Engineer: What surface does this minibinder cover, and what are the sequences?

Analyst: It lies along a helix and neighboring strands of Prp, a ribosomal processing cysteine protease from Falseniella ignava. All structures and outcomes here are computed, with no binding measured.

Engineer: The target is MIQIEFESEKETIKSVTVSGHANYSEYGEDIICAAVSSQIISVENSLQLLIDHQLETEADEQQGGFVKITLPDELTRSQAHDSQVLLKHLYLAYQVLADNYPEYIQLNNHQVNQQ

The starting binder is SAEEVIRAQALLDVQLALAAGIPPEKIAQGVKRFLRLAKIMGDIDEEAERRLDAEMRRYIAENH

Predicted structure:
Amino acid sequence: MIQIEFESEKETIKSVTVSGHANYSEYGEDIICAAVSSQIISVENSLQLLIDHQLETEADEQQGGFVKITLPDELTRSQAHDSQVLLKHLYLAYQVLADNYPEYIQLNNHQVNQQ
Amino acid sequence: SAEEVIRAQALLDVQLALAAGIPPEKIAQGVKRFLRLAKIMGDIDEEAERRLDAEMRRYIAENH
């Protein structure tokens, strides 16, 4: 099962993690994994361009099937705005995928830094 | 196939970046990063990564 985890502080998305892509053996499951991967890596690429490579991207090159992107704390108002538009777009795209493929995709949004 | 999904997204991103006027060198760097992450996620293997990178670089050169 693909795990998609958004971490937010109030209404501000801070990070997104996608995991659980490892070694699907059946046709069709590869396509669902690729759809999930393509969305986050496309957004990651756009974010790197918008915030001048300050985006933290974690990927497990040894085990695979994991990527996490984290926004830095210090963004301009314009960078913060554009980043939130892209991350909210990603969340909406993932809601559609999770609704269509509930047996394959679990989508969660967690609050961080409460209190 | 998974490779076809990854190729379609990479091509769309290249086309959008060209339309936005992003310099071709930066587009190529972004494609390389995109395909490496797709390989890490298990969607493509190393052979597909190299083949798609070459294809996108040719597309960028022909359309800039």

Gain, loss or wash for valine in place of the binder's Ile22?

Analyst: A predicted gain. This loop residue grazes the target's Leu49, and the smaller valine also brushes Leu50, perhaps fitting that greasy patch better. The change stays.

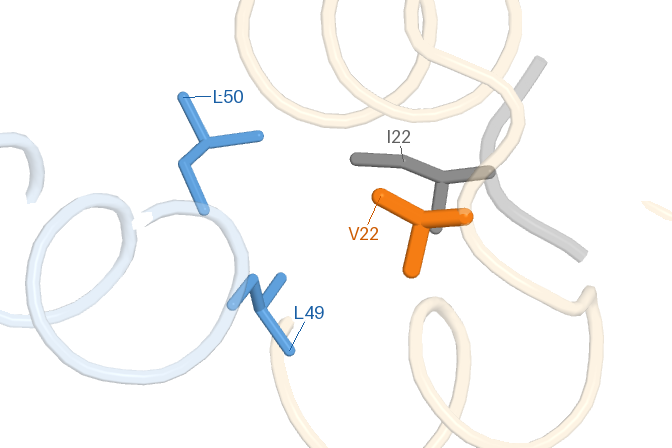
Valine (orange) in place of Ile22 (gray), near the target's Leu49 and Leu50 (blue). Dashes in these pictures mark polar contacts in a single prediction; the discussion ignores those that don't recur across predictions.

Engineer: How does phenylalanine in place of Leu37, in the binder's second helix, affect binding?

Analyst: Predicted binding weakens. Leucine rests against the target's Ile41 and Thr57. The ring keeps both and reaches Ala59, but may be too bulky. Leucine stays.

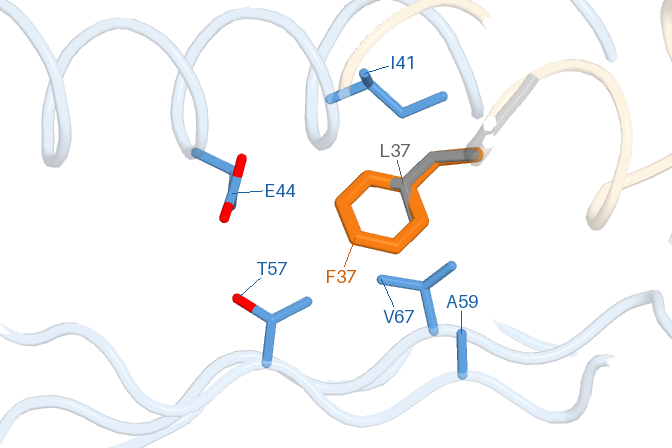
Phenylalanine in place of Leu37, near the target's Ile41, Thr57 and Ala59.

Engineer: Does binding drop with valine in place of the binder's Ala10, arginine for Lys26 and Lys39, and leucine for Asp53?

Analyst: No, it is predicted to climb. Only position 26 holds steady contact: arginine keeps lysine's packing with the target's Leu49 and salt bridge to Asp52, adding a hydrogen bond to the Gln48 backbone. That may help, but all four changes share the credit and carry forward.

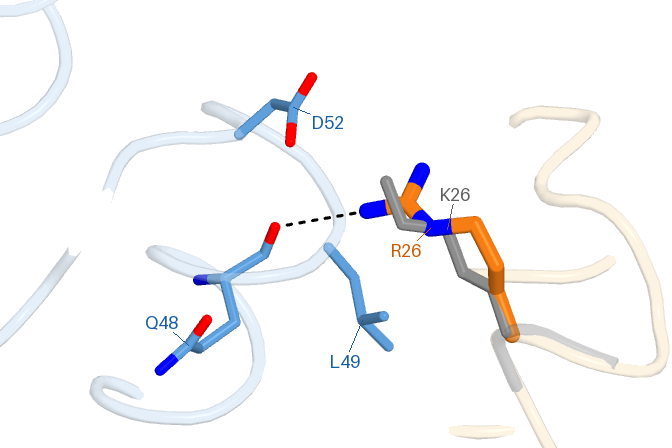
Arginine in place of Lys26, with the target's Gln48, Leu49 and Asp52.

Engineer: Gain or loss with serine in place of the binder's Arg26 and lysine in place of Leu37?

Analyst: A large predicted loss. Serine gives up the target's Gln48 and Asp52. Lysine pairs with Glu44 and hydrogen-bonds to Thr57, but brings charge against hydrophobic Ile41. Either could hurt, and neither is kept.

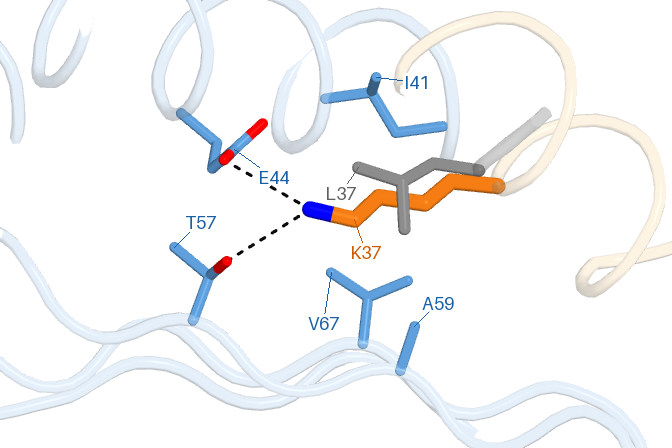
Lysine in place of Leu37, near the target's Ile41, Glu44 and Thr57.

Engineer: What is the impact of leucine in place of the binder's Asp43?

Analyst: Predicted binding falls sharply. This loop aspartate sits against the target's Ala34 and hydrogen-bonds to Ser37. Leucine cannot make that bond, which may be why the binder has no reliable placement. Aspartate stays.

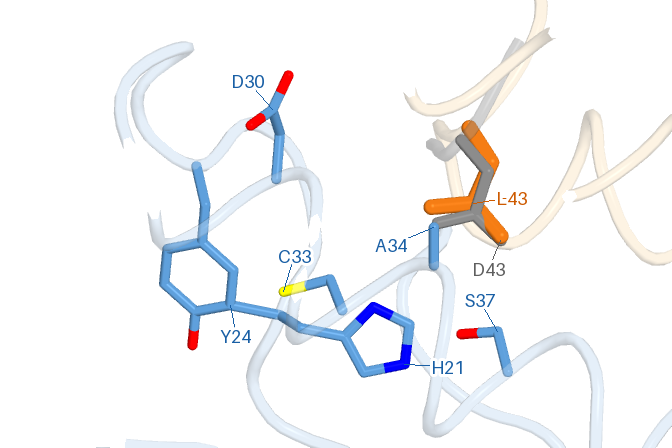
Leucine in place of Asp43, near the target's Ala34 and Ser37.

Engineer: Does asparagine in place of the binder's Gly30 lower binding?

Analyst: Yes, steeply, in the prediction. Glycine skims the target's Asn45. Asparagine hydrogen-bonds to it and meets Leu49, but the binder's Leu37 loses the target's Thr57. A side chain here probably wedges the helices apart, so glycine remains.

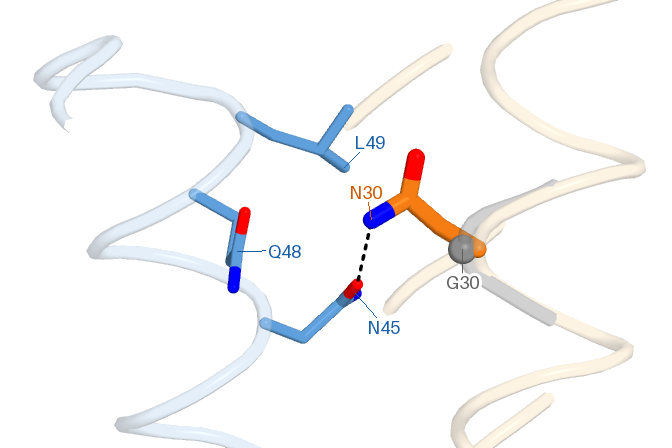
Asparagine in place of Gly30, near the target's Asn45 and Leu49.

Engineer: A quick check on leucine in place of the binder's Phe34?

Analyst: A large computed loss. The ring covers the target's Ile41 and Ser42, while leucine trades Ser42 for Asn45 and probably fills the space less well. Phenylalanine stays.

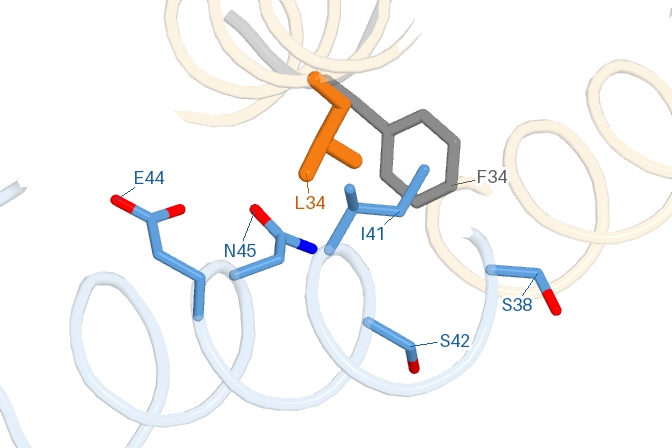
Leucine in place of Phe34, near the target's Ile41, Ser42 and Asn45.

Engineer: What does threonine in place of Leu16, in the binder's first helix, do?

Analyst: Predicted binding increases. Leucine has no steady contact, and threonine just reaches the target's Leu50. The binder's Arg33 also shifts its hydrogen bond from the target's Thr57 to Asn45. These small shifts explain little, but threonine joins the running best.

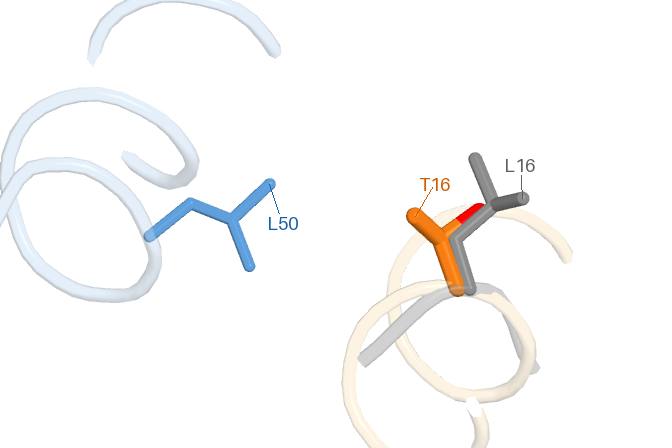
Threonine in place of Leu16, near the target's Leu50.

Engineer: Does binding drop with tyrosine in place of the binder's Arg33 and tryptophan in place of Met41?

Analyst: Yes, a large drop is predicted. Tyrosine forfeits the salt bridge to the target's Glu44. Tryptophan keeps methionine's pocket around Val18, Ser37 and Val67, but may crowd it, since the binder's Ile40 loses its backbone hydrogen bond to the target's Gly65. The effects cannot be separated, and both changes are dropped.

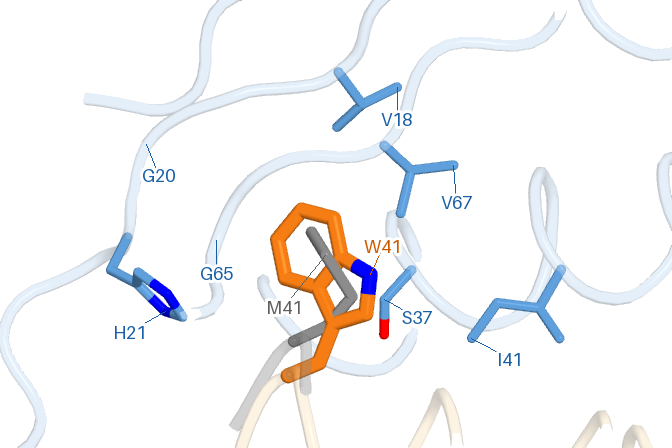
Tryptophan in place of Met41, among the target's Val18, Ser37, Gly65 and Val67.

Engineer: Gain, loss or wash for alanine in place of the binder's Val31?

Analyst: A predicted wash. Neither side chain steadily touches the target, and valine stays.

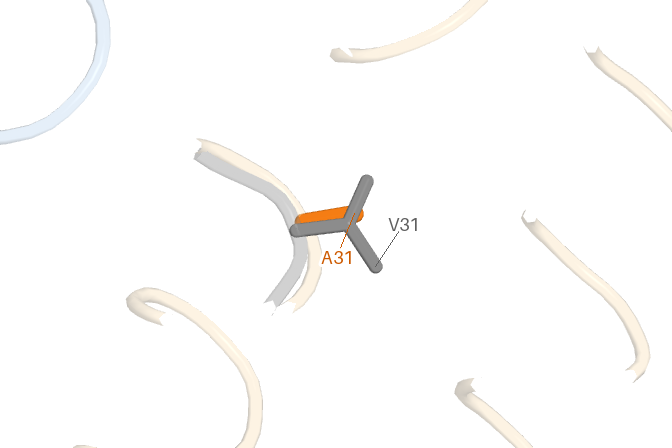
Alanine in place of Val31, with no target residue close enough to draw.

Engineer: And the effect of glutamine in place of the binder's Lys32?

Analyst: Predicted binding is about the same. Neither engages the target, though the binder's Arg33 swings from the target's Asn45 back to Thr57. Lysine stays.

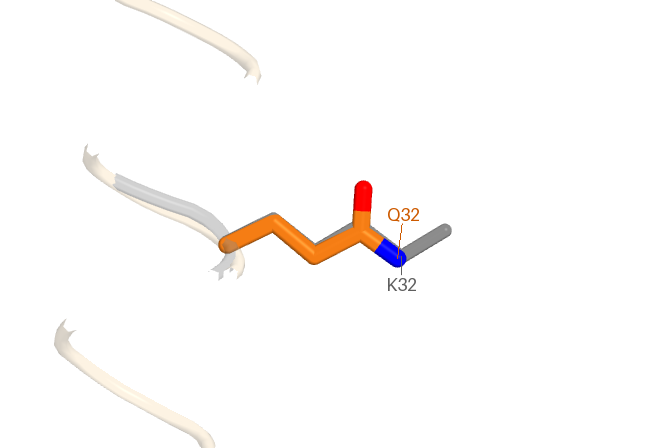
Glutamine in place of Lys32, with no target residue close enough to draw.

Engineer: Does binding fall with serine in place of the binder's Arg26 and histidine in place of Asp43?

Analyst: Yes, heavily, as modelled. Histidine keeps the hydrogen bond to the target's Ser37 and adds contact with Cys33, while serine again abandons Gln48 and Asp52. Serine is a suspect in both its candidates, though never tested alone. Neither change survives.

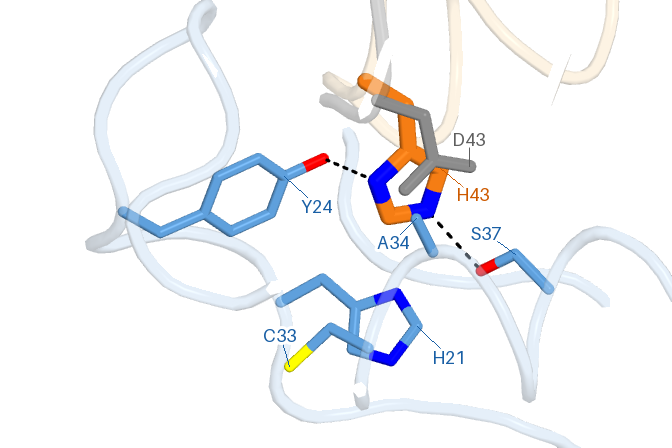
Histidine in place of Asp43, near the target's Cys33, Ala34 and Ser37.

Engineer: Gain or loss with glutamine in place of the binder's Leu12 and glutamate in place of Gln29?

Analyst: A predicted gain, and both carry forward. Neither position has steady target contact before or after, so the contacts leave this unexplained.

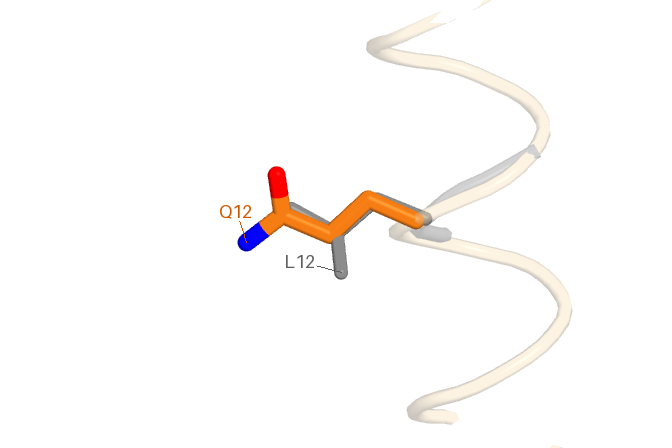
Glutamine in place of Leu12, with no target residue close enough to draw.

Engineer: How do glutamate in place of the binder's Ile40 and phenylalanine in place of Met41 affect binding?

Analyst: Predicted binding decreases greatly. Glutamate puts negative charge beside the target's Glu61 and loses isoleucine's contact with Ala59 and backbone bond to Gly65. Phenylalanine trades His21 for Val18 in the pocket. Repulsion is plausible but not isolated, and both changes are dropped.

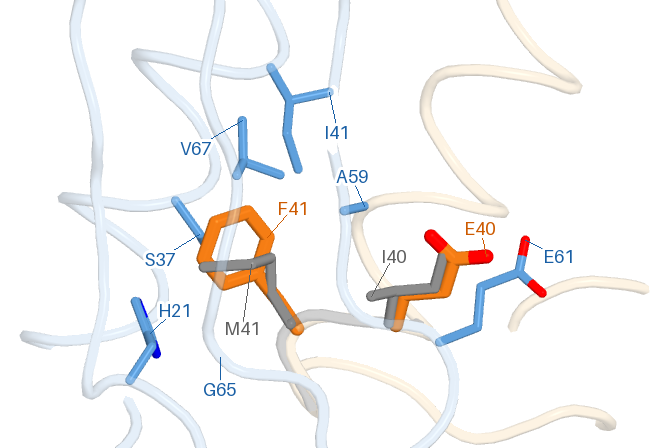
Glutamate in place of Ile40 and phenylalanine in place of Met41, near the target's His21, Glu61 and Gly65.

Engineer: Does binding drop with glutamine in place of the binder's Asp13, asparagine for Arg26, tyrosine for Phe34 and methionine for Leu37?

Analyst: Yes, the prediction is far worse, with no dependable binding arrangement. The original residues grip the target's Ile41, Ser42, Asp52 and Thr57, so several anchors are disturbed at once and none can be singled out. The running best stands.

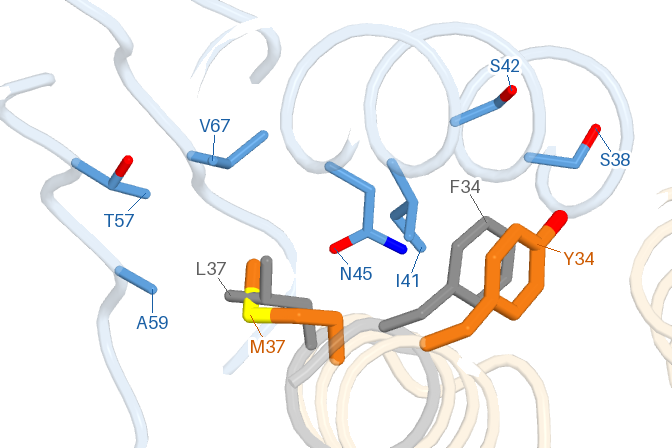
Tyrosine in place of Phe34 and methionine in place of Leu37, near the target's Ile41, Ser42 and Thr57.

Engineer: Gain or loss with glutamate in place of the binder's Ser1, asparagine for Val5, lysine for Arg26 and methionine for Leu37?

Analyst: A large predicted loss. Position 1 still grazes the target's Ile31, but asparagine loosens valine's contact with Ala34, lysine retains only Leu49, and methionine lets go of Thr57. These losses may add up, and no change is kept.

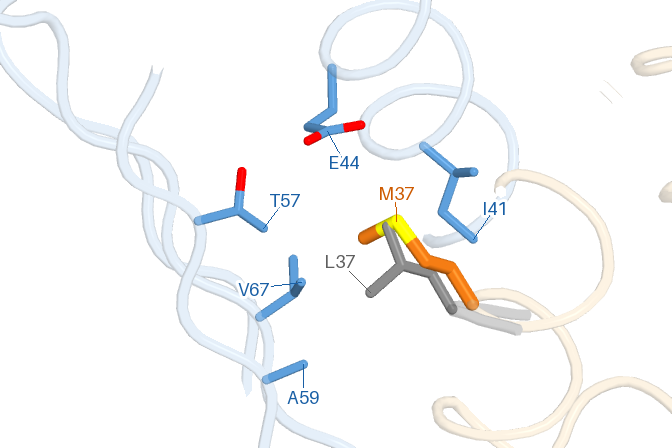
Methionine in place of Leu37, near the target's Ile41 and Thr57.

Engineer: What is the impact of tryptophan in place of the binder's Phe34 and threonine in place of Ile40?

Analyst: Predicted binding barely moves. Tryptophan keeps the target's Ile41 and Ser42 and adds Ser38 and Asn45. Threonine loses Ala59 but preserves the Gly65 backbone bond, while the binder's first helix sheds some contact. Gains and losses may cancel, and the running best stands.

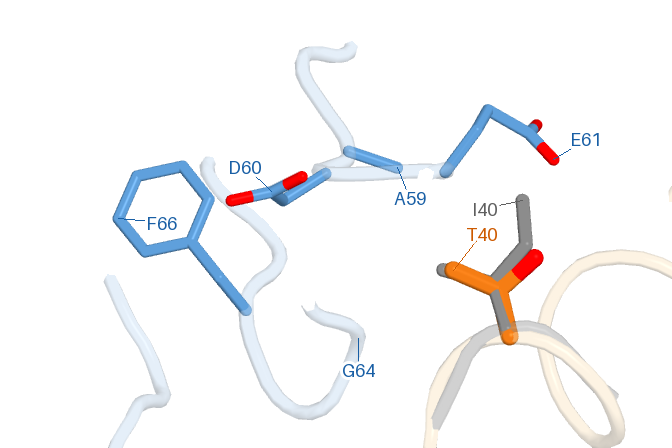
Threonine in place of Ile40, near the target's Ala59 and Glu61.

Engineer: Does tyrosine in place of the binder's Leu37 reduce binding?

Analyst: Yes, predicted binding drops. Like phenylalanine, it adds the target's Ala59 to Ile41 and Thr57 yet fares worse, suggesting that rings fit poorly here. Leucine stays.

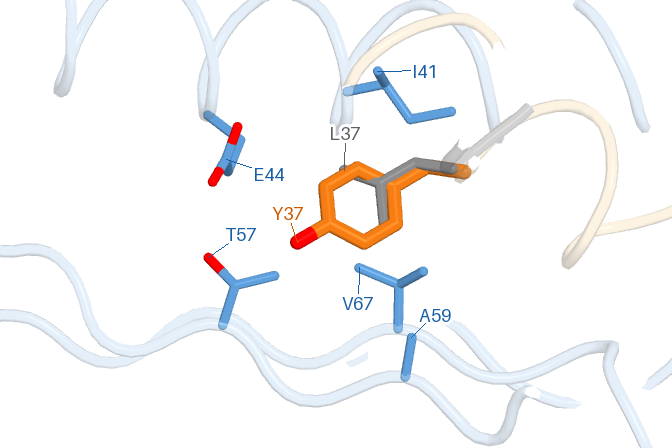
Tyrosine in place of Leu37, near the target's Ile41, Thr57 and Ala59.

Engineer: Which design is best overall?

Analyst: The one carrying Val10, Gln12, Thr16, Val22, Arg26, Glu29, Arg39 and Leu53. It is predicted to bind far better than the start, with a confidently modelled interface.

Its sequence is SAEEVIRAQVLQDVQTALAAGVPPERIAEGVKRFLRLARIMGDIDEEAERRLLAEMRRYIAENH

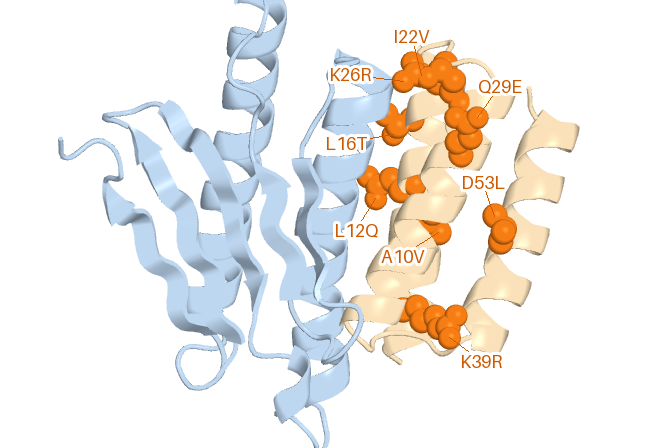
The final complex, with the target pale blue, the binder pale orange and the changed side chains as orange spheres.

Engineer: So what does this target want from a binder?

Analyst: The predictions favor a closely fitted hydrophobic center: the binder's Phe34 and Leu37 over the target's Ile41, Met41 in the pocket by Val67, and Ile40 bonding through its backbone to Gly65. Position 34 seems to need an aromatic ring, position 37 leucine rather than a ring, and position 30 the small size of glycine.

Around that center they favor polar anchors. The binder's Asp43 bonds to the target's Ser37, and its Gln9 and Asp13 to Ser42. Its Arg26, Arg33 and Arg36 pair with the target's Asp52, Glu44 and Glu61, respectively.

They argue against leucine at binder position 43 and, less certainly because those changes come in groups, against a short side chain at 26, negative charge at 40 and rings at 41. Extra contacts alone are no guarantee of a predicted gain.